The target is the bacterial large ribosomal subunit protein uL29.

Target sequence: MLKVKDLLSLGADELKDKATKMKKELMQLRFQSMTGKLERQTAMRETKRDIARILTVIHQKNREKSK

Starting minibinder sequence: SRRRRRRWRRALRRSLRRLMGGRLSDVAEDIIDGRWDRVESEDDLVDLFTDIVAAIMIAEYWDGDDDEEVERFPETGAETGREFRRIVRAL

All structures and substitution effects described here come from computational prediction, not measurement.

## Candidate 1

With D51→L + D65→E, predicted affinity falls sharply. In the starting binder, D51 and D65 form salt bridges with target R63 and R30, respectively. The variant cannot be placed reliably on the target, so contacts cannot explain the loss. The starting sequence remains the working design.

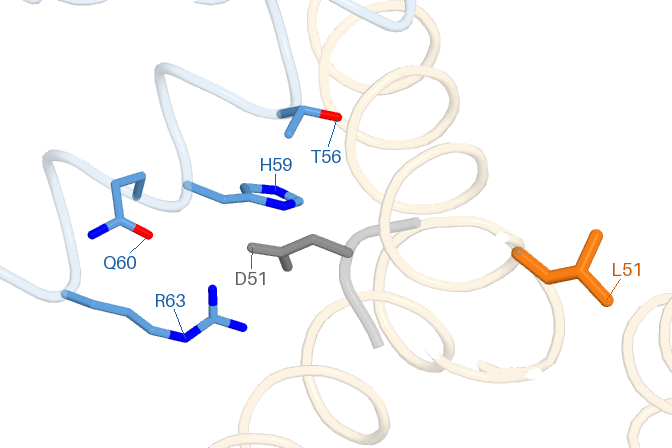
D51→L overlaid on the earlier pose near target T56, H59, Q60 and R63, with the old side chain gray, the new one orange and target residues blue. Dashes in these pictures mark polar contacts in a single prediction; the description keeps to bonds found in a majority of the models.

## Candidate 2

S41→D + E60→D + A90→R leaves predicted binding about level and is not kept. Binder positions 41 and 90 make no stable contact. The shorter D60 loses the salt bridge to target R49, suggesting that this pairing is dispensable.

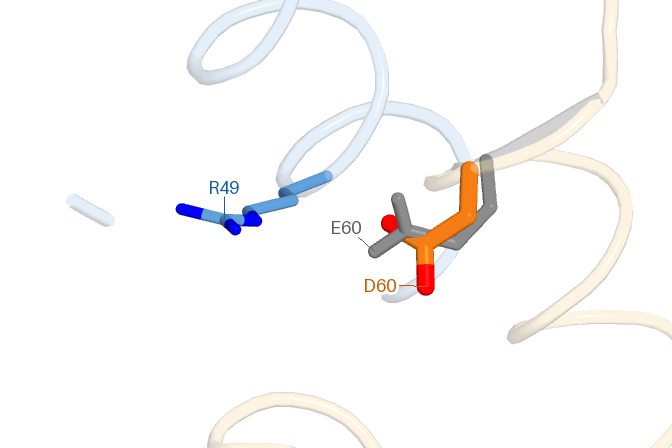
E60→D beside target R49.

## Candidate 3

I31→T + A55→R + A59→V comes out far behind in the prediction. Originally, binder I31 rests against target T56, A55 grazes A52 and T56, and A59 meets R49. Larger side chains may not fit where the alanines sit, but without a reliable pose or separate tests, that is a guess.

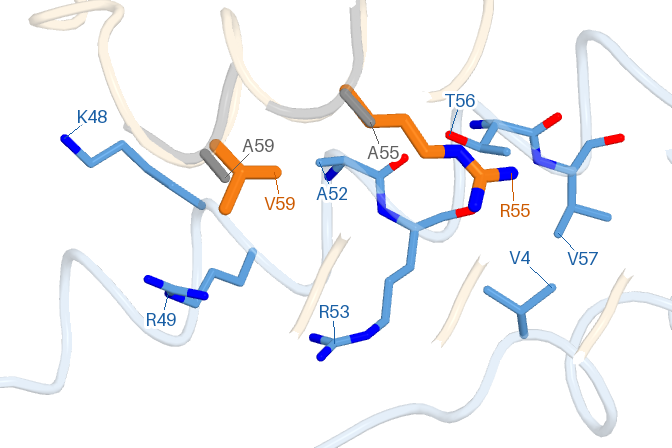
A59→V and A55→R overlaid on the earlier pose, near target R49, A52, R53 and T56.

## Candidate 4

With E42→A + P74→Y + T80→K, the modelled interaction gets stronger. Binder P74 only brushes target H59, whereas the larger tyrosine ring packs against it. Positions 42 and 80 stay off the interface, making Y74 the likeliest contributor, although binder W62 and D67 also gain contacts with target K23. This becomes the working design.

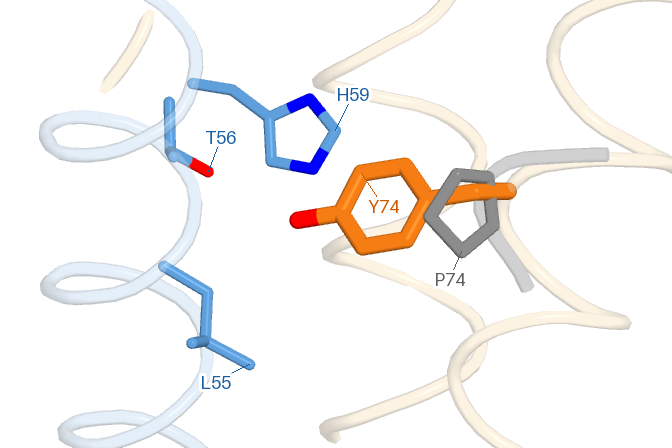
P74→Y beside target L55, T56 and H59.

## Candidate 5

D47→A + M57→Y + V70→I is predicted to be advantageous. Binder I70, one carbon larger than valine, now packs against target L55. A47 gives up a salt bridge to target R63, and position 57 makes no lasting contact. Better hydrophobic packing may explain the gain, and all three substitutions carry forward.

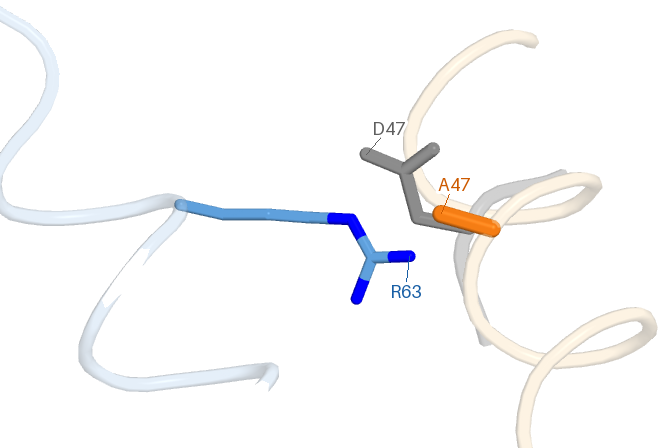
D47→A beside target R63.

## Candidate 6

After R35→L + D65→E, predicted affinity rises. Binder L35 loses arginine's hydrogen bond to target Q60, but still packs against V4 and Q60 and adds L8. Leucine plausibly suits this largely nonpolar patch better than a charged residue. Binder E65 preserves the salt bridge to target R30. Both substitutions join the working design.

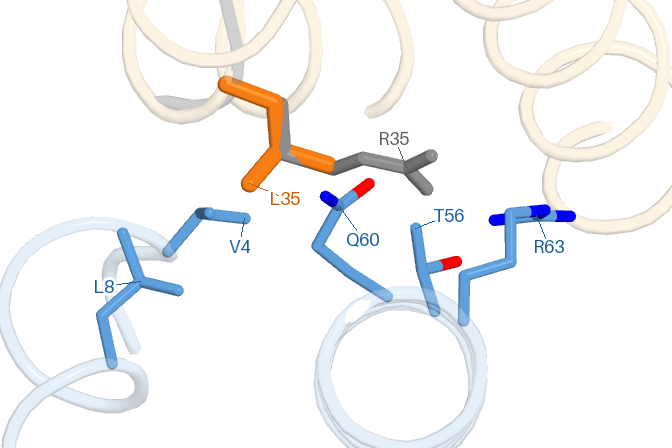
R35→L among target V4, L8, T56, Q60 and R63.

## Candidate 7

A55→L + E60→Y + W62→D is predicted to be severely damaging. Binder W62 lies against target K23, L26, K48 and I51, with a backbone hydrogen bond to K48; aspartate offers only a salt bridge to K48. Binder Y60 also loses the pairing with target R49. The new leucine contacts target L55 and T56 without rescuing the design. Losing the broad tryptophan ring is a likely cause, though it is not isolated.

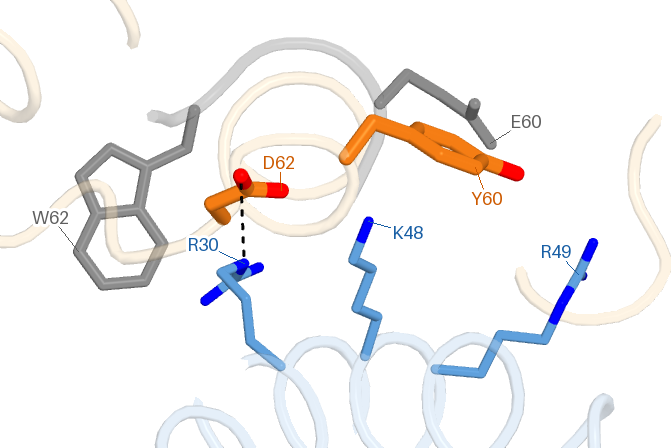
W62→D and E60→Y near target R30, K48 and R49, with the old binder overlaid on the new pose.

## Candidate 8

L35→F + R38→K + A59→G makes little difference to predicted binding. Binder F35 extends its packing to target V57, while K38 loses contact with target Q60 and the salt bridge to E64. Binder G59 only skims target R49 and its neighbours. Gains and losses may cancel, or each may be small. The working design stands.

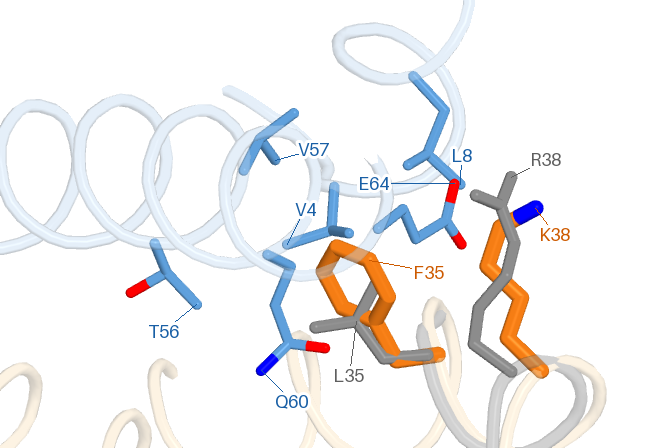
L35→F and R38→K near target V4, L8, V57, Q60 and E64.

## Candidate 9

With D30→L + D67→W, predicted binding is weaker. Binder D30 packs against target K3 and V4, hydrogen-bonds to the V4 backbone and pairs with R53. Leucine can make neither polar interaction, which probably matters. However, binder W67 also trades a salt bridge with target K23 for packing on K23 and I51, so the cause may be shared.

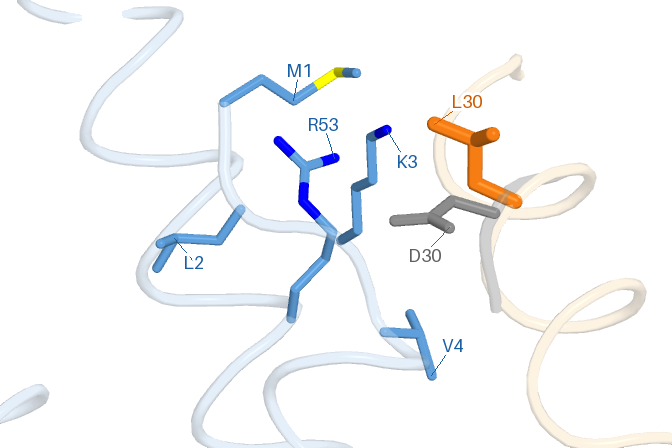
D30→L beside target M1, L2, K3, V4 and R53.

## Candidate 10

L35→W + E60→V + Y74→L comes out behind in the prediction. Binder W35 reaches target E64 but leaves V4, and L74 hardly meets target H59. Binder V60 exchanges the salt bridge to target R49 for a backbone hydrogen bond to K48. Since candidate 2 tolerates losing that bridge, poorer packing is the more plausible explanation.

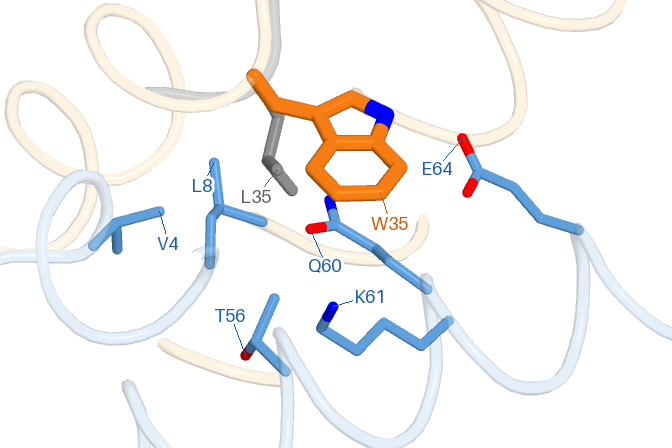
L35→W near target V4, L8, Q60 and E64.

## Candidate 11

R4→L + A47→D + A90→R is predicted to be tolerated, without benefit. Binder D47 restores the salt bridge to target R63, while positions 4 and 90 stay off the interface. Salt bridges can add little, because pairing costs both charges some of their contact with water. The working design keeps A47.

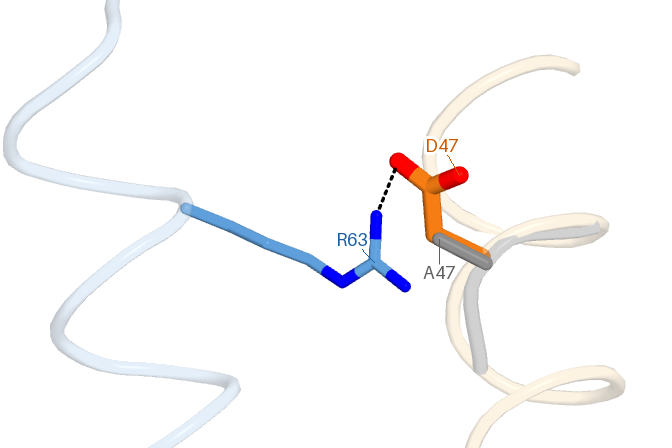
A47→D beside target R63.

## Candidate 12

With S41→T + A47→D, predicted affinity holds steady. Binder T41 has no stable target contact, and D47 again pairs with target R63. The repeat suggests that candidate 5 owes its gain to the substitutions at 57 or 70. Nothing is adopted.

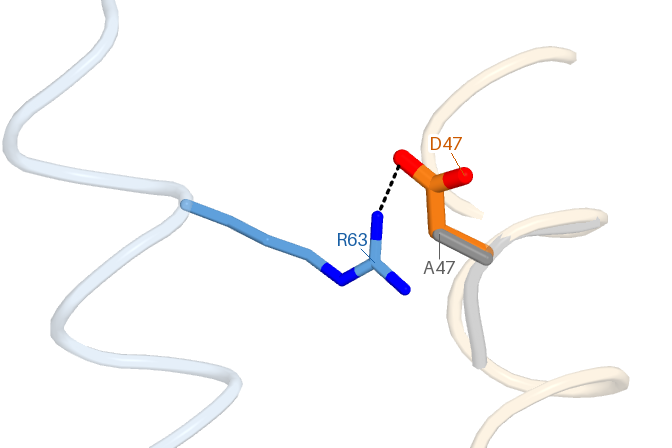
A47→D and target R63 in this candidate.

## Candidate 13

R5→K + E79→R + G81→A comes out about even in the prediction and is set aside. None of these binder positions steadily touches the target before or after, consistent with the lack of effect.

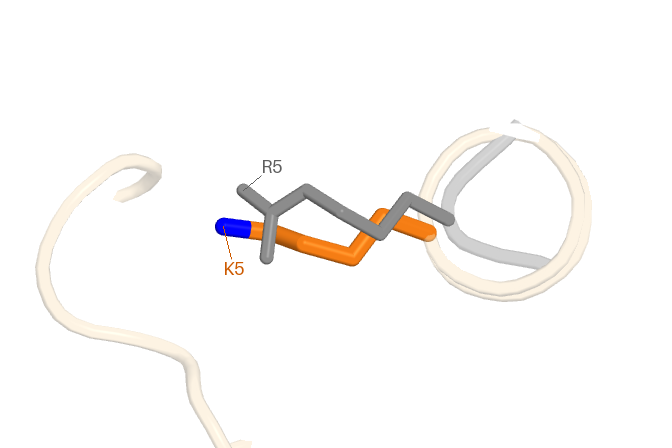
R5→K, with no target residue near enough to draw.

## Candidate 14

S15→T + E65→D leaves the modelled interaction essentially unchanged and is not kept. Binder position 15 is off the interface, and D65 retains the salt bridge to target R30 while packing against M27 and R30. Either acid seems to serve, pointing to R35→L as the useful substitution in candidate 6.

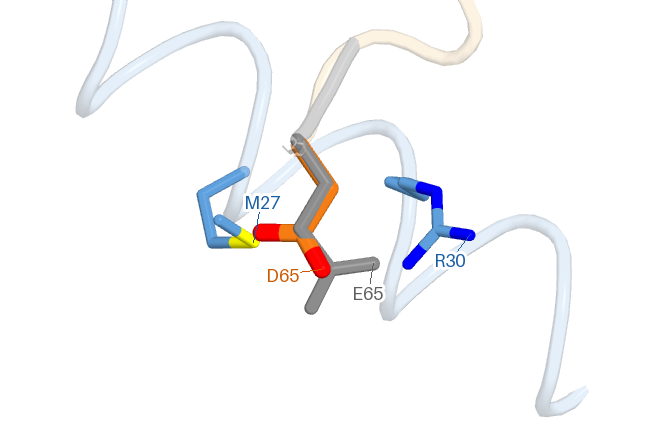
E65→D beside target M27 and R30.

## Candidate 15

D51→P + D63→T is predicted to be tolerated, leaving the working design in place. Binder T63 keeps the backbone hydrogen bond to target R30. Binder P51 swaps the salt bridge to target R63 for packing against T56 and H59, while binder D44 takes up R63. Position 51 therefore need not be acidic, so candidate 1 may reflect a problem with leucine itself.

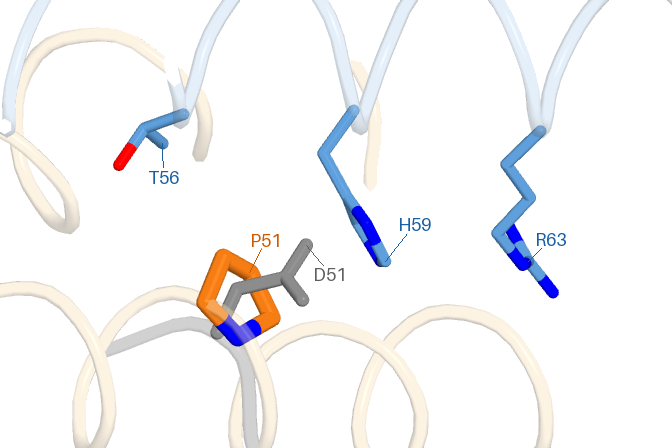
D51→P near target T56, H59 and R63.

## Candidate 16

With S25→D + D30→I, predicted affinity falls. Binder D25 gains salt bridges to target R45 and R49. I30 packs against target M1 and R53, but loses aspartate's bond to the V4 backbone and its pairing with R53. As in candidate 9, binder D26 also loses its bridge to R53, suggesting that this polar network depends on D30.

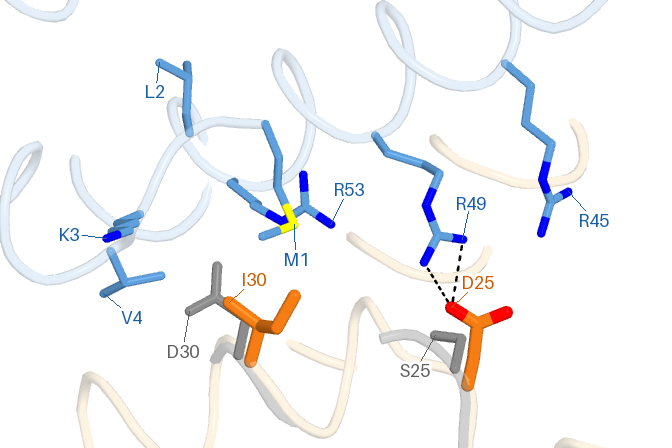
D30→I and S25→D near target M1, K3, V4, R45, R49 and R53.

## The final design

Candidate 6 is the best overall, with predicted binding far stronger than at the start and a confidently modelled interface. It carries R35→L + E42→A + D47→A + M57→Y + D65→E + V70→I + P74→Y + T80→K.

Final sequence: SRRRRRRWRRALRRSLRRLMGGRLSDVAEDIIDGLWDRVESADDLVALFTDIVAAIYIAEYWDGEDDEEIERFYETGAEKGREFRRIVRAL

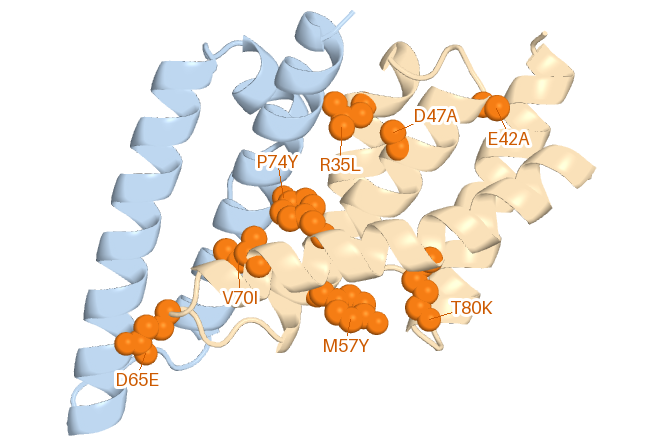
The final complex, with the target pale blue, the binder pale orange and side chains that differ from the start as orange spheres.

## What the target wants

The predictions favor hydrophobic packing around a polar anchor, though each position's role is inferred from combined substitutions. The anchor is binder D30, which engages target R53 and the V4 backbone. For packing, they favor leucine or phenylalanine at binder position 35 against target V4 and L8, tryptophan at 62 against target K23, L26, K48 and I51, isoleucine at 70 against target L55, and tyrosine at 74 against target H59.

Either acid serves at binder position 65, and the salt bridges from 47, 51 and 60 appear individually dispensable. The predictions disfavor designs that make position 30 hydrophobic or remove the aromatic rings at 62 or 74. Larger side chains at 55, leucine at 51 and tryptophan at 35 also warrant caution, since they appear only in candidates with weaker predicted binding.